Scientist: How does the starting minibinder sit on its target, a carrier domain-containing protein from Alphaproteobacteria?

The target sequence is MADLNESYIIDLRRALVEAICMVSAQRQEAASGNKGDTLFIGSAEVSEVLVLLLSEFVEGVPDLRTPADVRRMSDIIGKKIRLNIADIRRGRTETGARPTSSIVIRGN

The starting design is SDYIAIRREDVIDAAVGARSLEEAERRAREIARRHGDRGPLIHVELVLYVVRRAGFPEPPTREELREALEDFLRSR

The two are predicted to dock like this:
């Protein structure tokens, strides 16, 4: 398995967050005719899109051929999600914390 | 009920007077905690984006931060 490029991951994460905020603001303005003082981000919709994108990249993995392969990958991903959630929660109770799971964030 | 709500003035409040990205991040997390927000790294990233776009080394004014946030959220 190739090593992950951490600076690429950081750049992608920032770009994705920026796009989510921009699209949410544009749609809110189009729907109401004004910007408002609060940006609302549809977390369920964002999560749905992120799951779809993840699924497309995972489907392309070379060793993913059988239904059993898909179940195994889903279990691996589910474990990563649980670990990341635990890290996020720990970070909120500890100032300045960052995820310690499979995601590496440089600069903090 | 399924929304992350980010007040534009909360973003400005976190950024105003910050002298480093680390300071802005700490303030952003404090504001989110004060509002009972358990979740959105999105709030922190938006604050950091605004601070970076407003610039250093001279601390940006509230008006400069507001303009930077509005420019960011407006489509290009």
């Amino acid at each position: 398995m190739a090593d992950l490029n951490e600076s690429y991951i950081i750049d992608l994460r920032r770009a994705l967050v920026e796009a989510i905020c921009m699209v949410s603001a544009q749609r809110q303005e189009a729907a109401s005719g004004n910007k408002g003082d609060t940006l609302f981000i549809g977390s369920a919709e964002v999560s749905e899109v992120l799951v779809l994108l993840l699924s497309e990249f995972v489907e392309g993995v070379p060793d993913l051929r059988t239904p059993a392969d898909v179940r195994r990958m889903s279990d691996i991903i589910g474990k990563k999600i649980r670990l990341n959630i635990a890290d996020i929660r720990r970070g909120r109770t500890e100032t300045g914390a960052r995820p310690t799971s499979s995601i590496v964030i440089r600069g903090n | 009920s399924d929304y992350i709500a980010i007040r534009r003035e909360d973003v400005i409040d976190a950024a105003v007077g910050a002298r480093s990205l680390e300071e802005a991040e700490r303030r952003a997390r404090e504001i989110a905690r004060r509002h009972g927000d358990r979740g959105p790294l999105i709030h922190v990233e938006l604050v950091l984006y605004v601070v970076r776009r407003a610039g250093f080394p001279e601390p940006p004014t509230r008006e400069e931060l507001r303009e930077a946030l509005e420019d960011f959220l407006r489509s290009r």

Colleague: Every structure and binding effect here is a computer prediction, with nothing measured. The binder's first strand pairs with a target strand, with backbone hydrogen bonds from binder D2, I4 and I6 to target S43, I41 and L39. Binder R8 holds the target loop from K35 to D37. The binder's third and fourth helices lie against a target helix, covering its V17 and C21, and binder E45 forms a salt bridge with target R13.

Scientist: True or false: the binder mutation R38→Y strengthens predicted binding.

Colleague: False; it is essentially unchanged. In this binder loop, arginine has no steady partner and tyrosine only grazes target R92. The starting design remains the current lead.

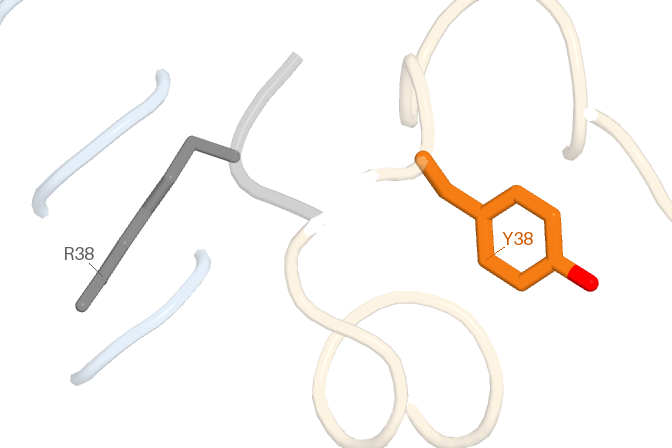
R38→Y, with the old binder laid onto the new pose; close-ups show old side chains gray, new ones orange and target residues blue, though none is near enough here. The close-ups each come from a single predicted structure, whose polar contacts are dashed; the text counts only contacts that most of the models share.

Scientist: Is the F72→L candidate predicted to bind more strongly?

Colleague: Yes, it appears to, and it becomes the current lead. On the binder's fourth helix, phenylalanine lies against target E18 and C21, whereas leucine meets only E18. The smaller, more flexible side chain may fit the target helix more comfortably, though the contacts alone don't explain the gain.

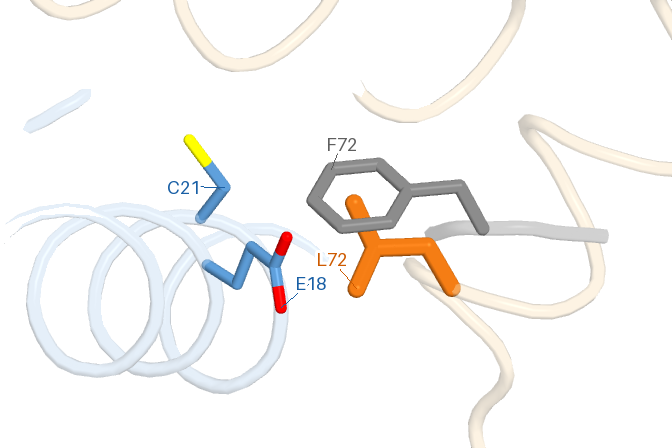
F72→L beside target E18 and C21.

Scientist: Can R38→H/S75→T out-bind the current lead?

Colleague: No, a tie is predicted. In the current lead, binder R38 hydrogen-bonds to target S43, and binder S75 rests against target Q26. Histidine merely brushes target R92, and threonine skims target Q26 and E29, so those original loop contacts seem dispensable.

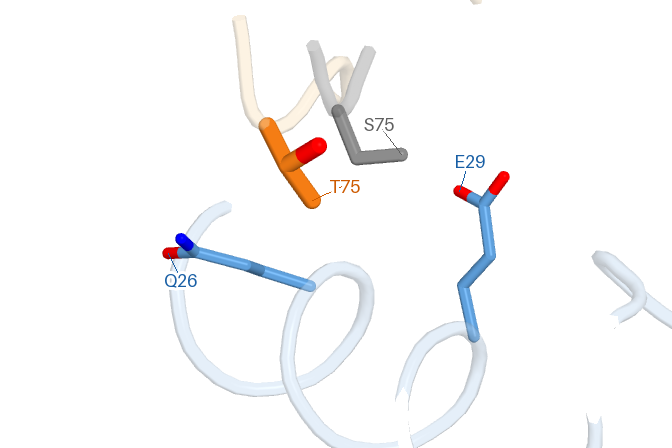
S75→T beside target Q26 and E29.

Scientist: True or false: I6→W/Y49→K strengthens binding.

Colleague: False; predicted binding gets far weaker. Binder I6 normally pairs with target L39, and binder Y49 leans on target E18, but this candidate cannot be placed reliably. A bulky tryptophan might disrupt the strand pairing, although either mutation could be responsible.

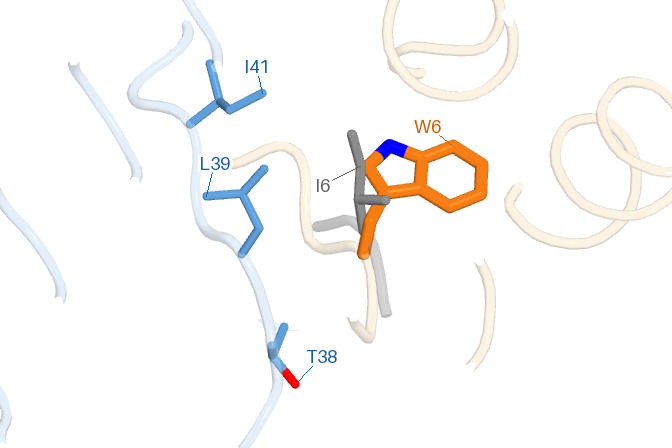
I6→W with target T38, L39 and I41.

Scientist: Is R8→L/R26→E predicted to bind more strongly?

Colleague: No, it appears comparable. Leucine gives up arginine's hydrogen bonds to the backbone of target K35 and G36, but keeps the main-chain bond to target D37 and nestles against that residue, which may compensate. Binder position 26, on the second helix, has no lasting target contact either way.

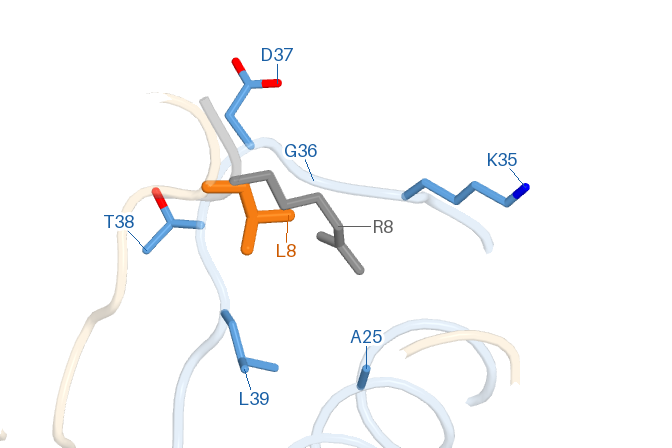
R8→L with target A25 and K35 through L39.

Scientist: Can E25→M/R74→Q out-bind the current lead?

Colleague: No, it is expected to tie. Methionine just reaches target E94, where glutamate had no steady partner. Glutamine trades arginine's glancing contacts with target M22 and Q26 for packing against target K35. Binder E45 also loses its salt bridge to target R13, with no evident net cost.

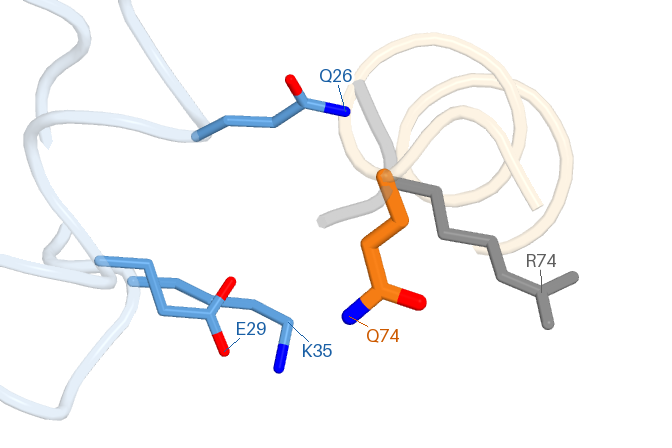
R74→Q with target Q26, E29 and K35.

Scientist: True or false: D2→S/L72→F strengthens binding.

Colleague: False; modelled binding gets weaker. Serine keeps the backbone bond to target S43, and phenylalanine, like leucine, meets target E18. Elsewhere, the current lead's salt bridge from binder E70 to target K35 disappears. Restoring phenylalanine is the likelier cause, since the opposite mutation helps on its own.

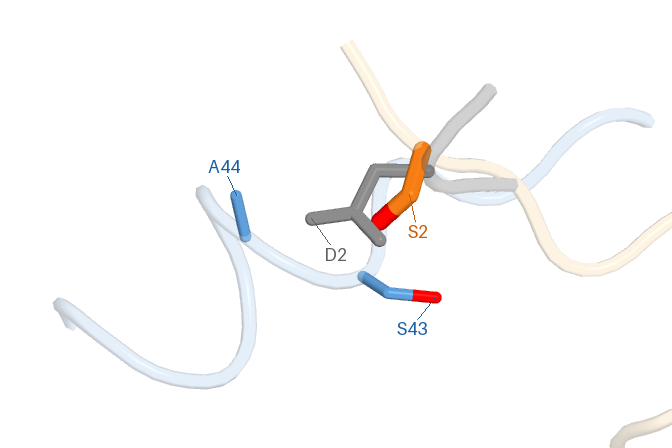
D2→S beside target S43 and A44.

Scientist: Is L48→P/E70→D predicted to bind more strongly?

Colleague: No, it appears to bind more weakly. Aspartate preserves the salt bridge to target K35. Proline replaces a leucine with no steady target contact and grazes target R14, while the binder shifts. Lacking a backbone amide hydrogen, proline may distort the binder's third helix, but its effect isn't isolated.

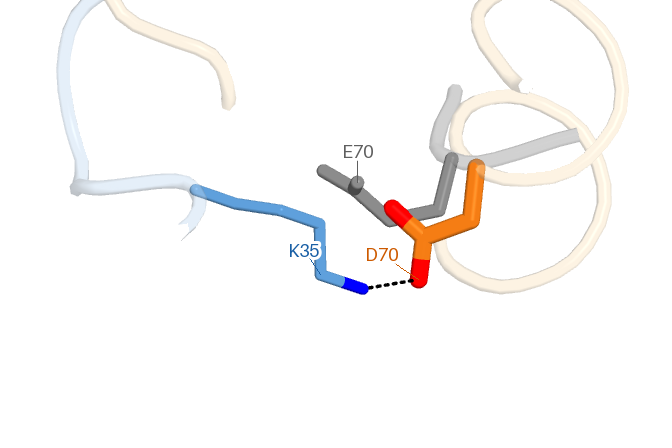
E70→D beside target K35.

Scientist: Can E45→F out-bind the current lead?

Colleague: No, it is predicted to fall far short. Glutamate, on the binder's third helix, pairs with target R13 and lies against target R14 and V17. With phenylalanine, no dependable binding arrangement emerges. A large, uncharged ring probably suits this spot beside two arginines poorly.

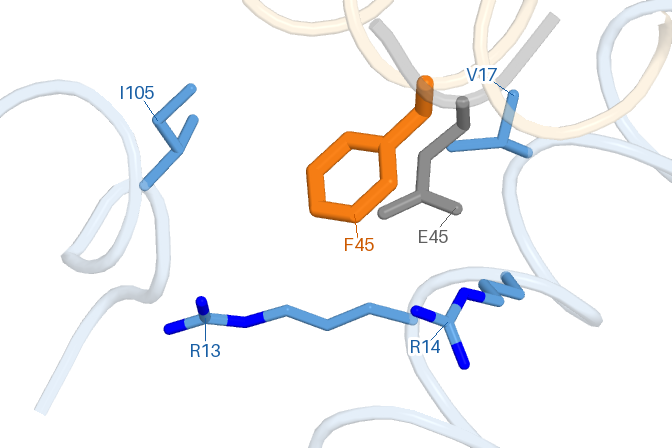
E45→F with target R13, R14, V17 and I105.

Scientist: True or false: I6→W/L73→F strengthens binding.

Colleague: False; computed binding is much weaker. In the current lead, binder I6 bonds to the backbone of target L39, and binder L73 covers target C21 and A25. Enlarging either could crowd the interface, but the candidate's placement is too uncertain to show which matters.

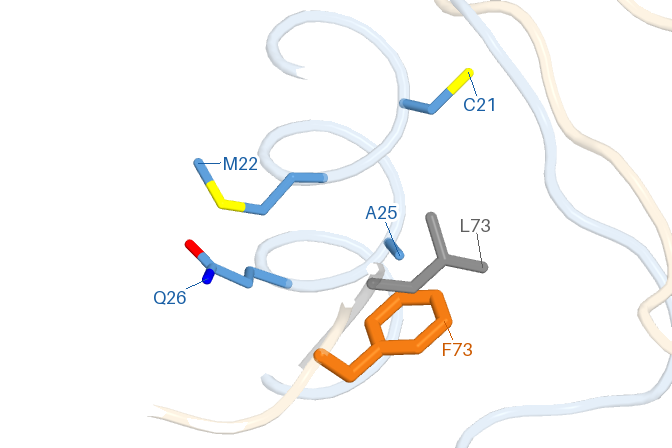
L73→F laid onto the earlier design's pose, with target C21, M22, A25 and Q26.

Scientist: Is E45→D/E70→D predicted to bind more strongly?

Colleague: Yes, it appears stronger and becomes the current lead. Both acids shorten by one carbon and keep their salt bridges, binder D45 to target R13 and binder D70 to target K35. D45 still touches target V17 but leaves target R14. On the strand, binder Y3 and I4 gain packing against target I41 and S43. Shorter acids may let the binder settle closer, though neither mutation can take the credit alone.

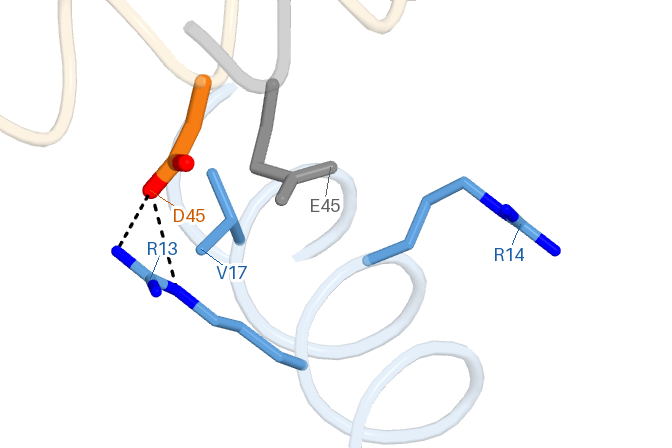
E45→D with target R13, R14 and V17.

Scientist: Can R8→I/D37→L out-bind the current lead?

Colleague: No, the prediction is a tie. Isoleucine keeps the contacts with target D37 but loses arginine's bonds to target K35 and G36, plus a salt bridge to target E29. Binder position 37 goes from skimming target R92 to resting on target I103. The binder shifts, and the new hydrophobic contact may offset the lost polar ones.

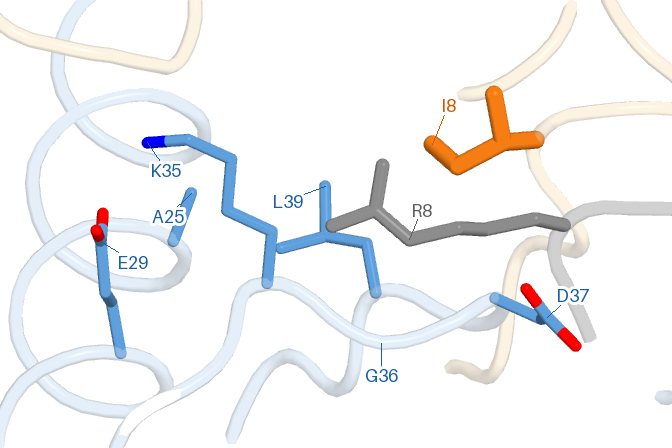
R8→I with target A25, E29, K35, G36, D37 and L39.

Scientist: True or false: R29→E strengthens binding.

Colleague: False; binding is predicted to weaken. Arginine reaches from the binder's second helix to lie against target P99, whereas glutamate finds no stable partner. The binder moves, and its R8 loses hold of target K35. Arginine's length or charge may help keep the binder oriented.

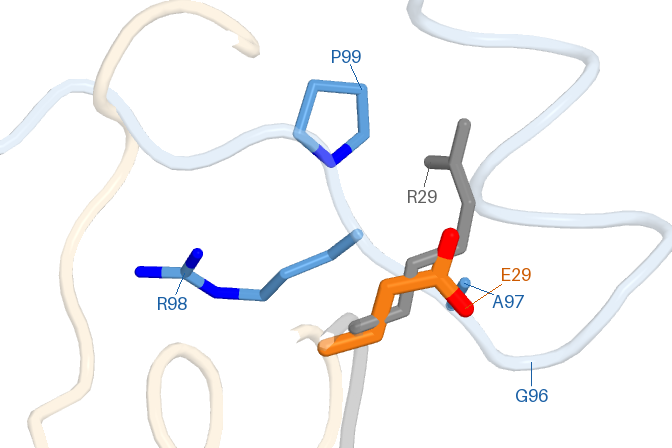
R29→E with target G96, A97, R98 and P99.

Scientist: Is E25→V/I42→Y predicted to bind more strongly?

Colleague: No, it appears far weaker. Binder I42 sits among target V17, C21 and I41, a hydrophobic patch between helix and strand. Tyrosine keeps none of those contacts, and the binder shifts. Binder position 25 has no steady contact before or after, so the larger, more polar tyrosine is the main suspect.

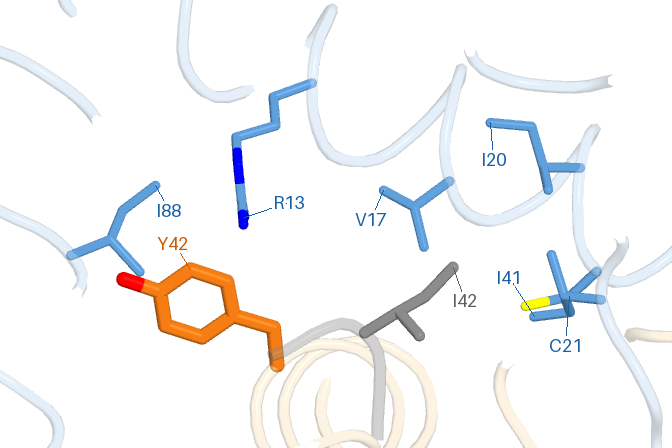
I42→Y with target R13, V17, I20, C21, I41 and I88.

Scientist: Can I6→Q out-bind the current lead?

Colleague: No, its predicted binding falls far short. Glutamine could in principle make isoleucine's backbone bond to target L39, yet the candidate has no convincing docked position. This single mutation shows that the side chain matters, perhaps because isoleucine is hydrophobic and its branched shape favors a strand.

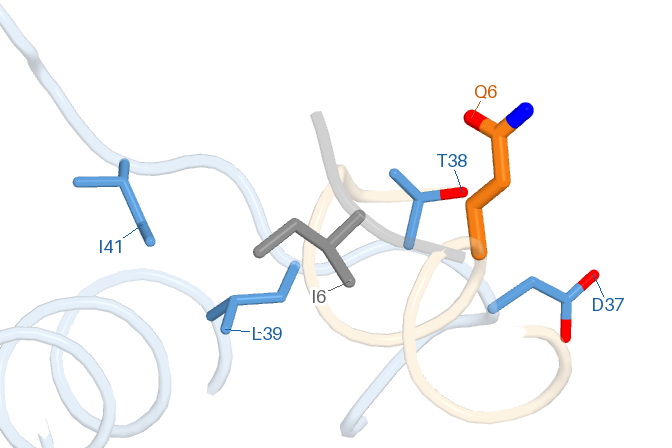
I6→Q laid onto the earlier design's pose, with target D37, T38, L39 and I41.

Scientist: True or false: I6→H/R53→N strengthens binding.

Colleague: False; expected binding is far weaker. Histidine replaces the isoleucine paired with target L39, while neutral asparagine cannot keep binder R53's salt bridge to target E18. There is no reliable structure to interpret. The result fits the other losses at binder position 6, but both mutations may contribute.

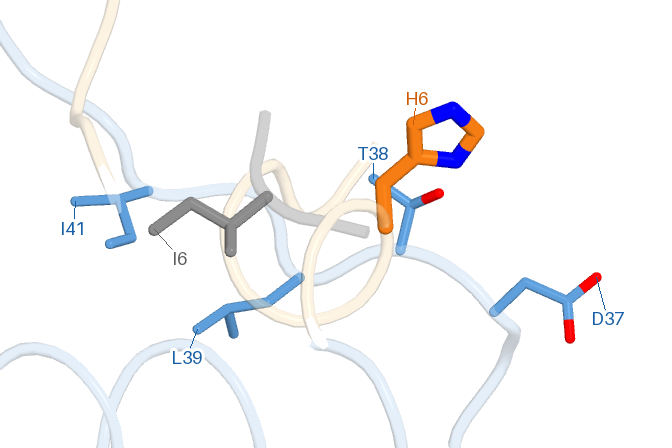
I6→H laid onto the earlier design's pose, with target D37, T38, L39 and I41.

Scientist: Is Y49→S/S75→G predicted to bind more strongly?

Colleague: Yes, it appears to, making it the current lead. Tyrosine spreads over target R14, V17 and E18, whereas serine touches E18 and adds a hydrogen bond to it. Near the binder's end, glycine gives up serine's hydrogen bond to target E29 and contact with target K35, only brushing target M22 and Q26. Binder R74 meanwhile leaves target M22 and forms a salt bridge with target E29. Either new polar interaction could underlie the gain.

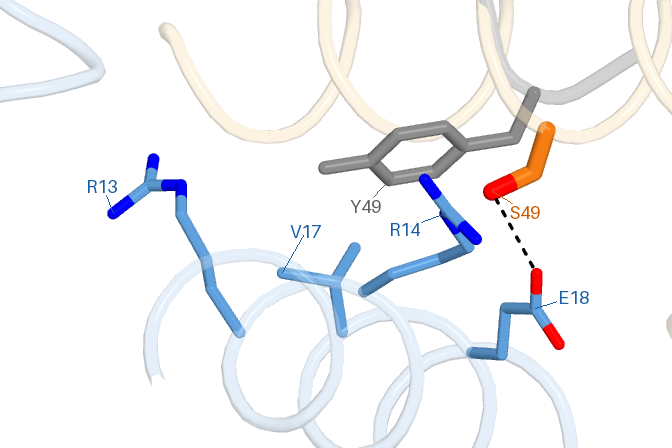
Y49→S with target R13, R14, V17 and E18.

Scientist: Can R8→L/L72→F out-bind the current lead?

Colleague: No, it is predicted to fall short. Binder L8 keeps the contacts with target D37 but lacks arginine's bonds to target K35 and G36. Phenylalanine touches target C21 as well as E18, while the binder shifts and its L46 loses C21. Since R8→L features in an earlier tie, phenylalanine again looks the likelier cause.

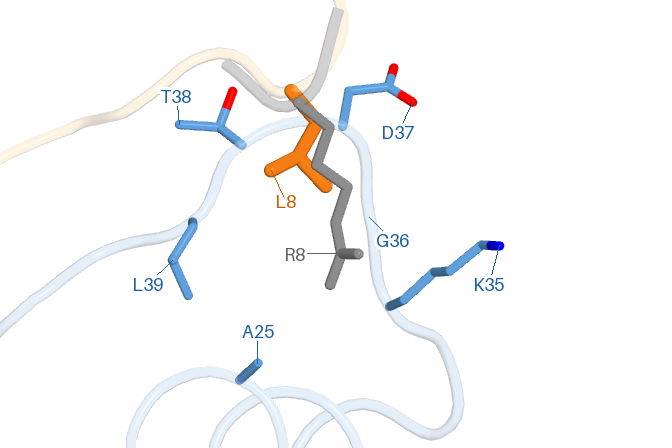
R8→L with target A25 and K35 through L39.

Scientist: Which candidate ranks highest overall?

Colleague: The one carrying E45→D/Y49→S/E70→D/F72→L/S75→G. It is predicted to bind far better than the starting design, and its interface is modelled with confidence.

Its sequence is SDYIAIRREDVIDAAVGARSLEEAERRAREIARRHGDRGPLIHVDLVLSVVRRAGFPEPPTREELREALDDLLRGR

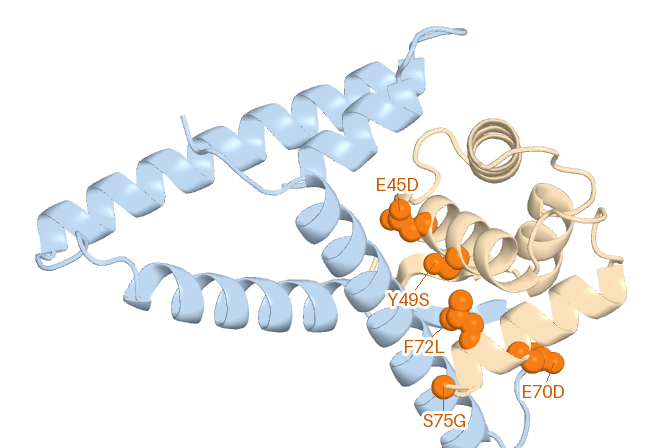
The whole final complex, with the target pale blue, the binder pale orange and side chains that differ from the start as orange spheres.

Scientist: So what does this target want from a binder?

Colleague: The predictions favor a binder strand paired with target L39 through S43, with isoleucine at binder position 6. Beside it, they favor aliphatic side chains against the target helix: binder I42, L46 and L73 around target C21, and binder L72 against target E18.

Around that core, the best candidate uses short polar residues, with binder D45 facing target R13, binder D70 facing target K35 and binder S49 facing target E18. These, like binder G75, arrive in paired mutations, so their separate worth is uncertain. Arginine is preferred to glutamate at binder position 29, while position 8 seems to tolerate leucine or isoleucine with its backbone bond intact.

The predictions argue most directly against glutamine at binder position 6 and phenylalanine at 45 or 72. Paired mutations also cast suspicion on rings at binder positions 6 and 42, and on proline within the third helix.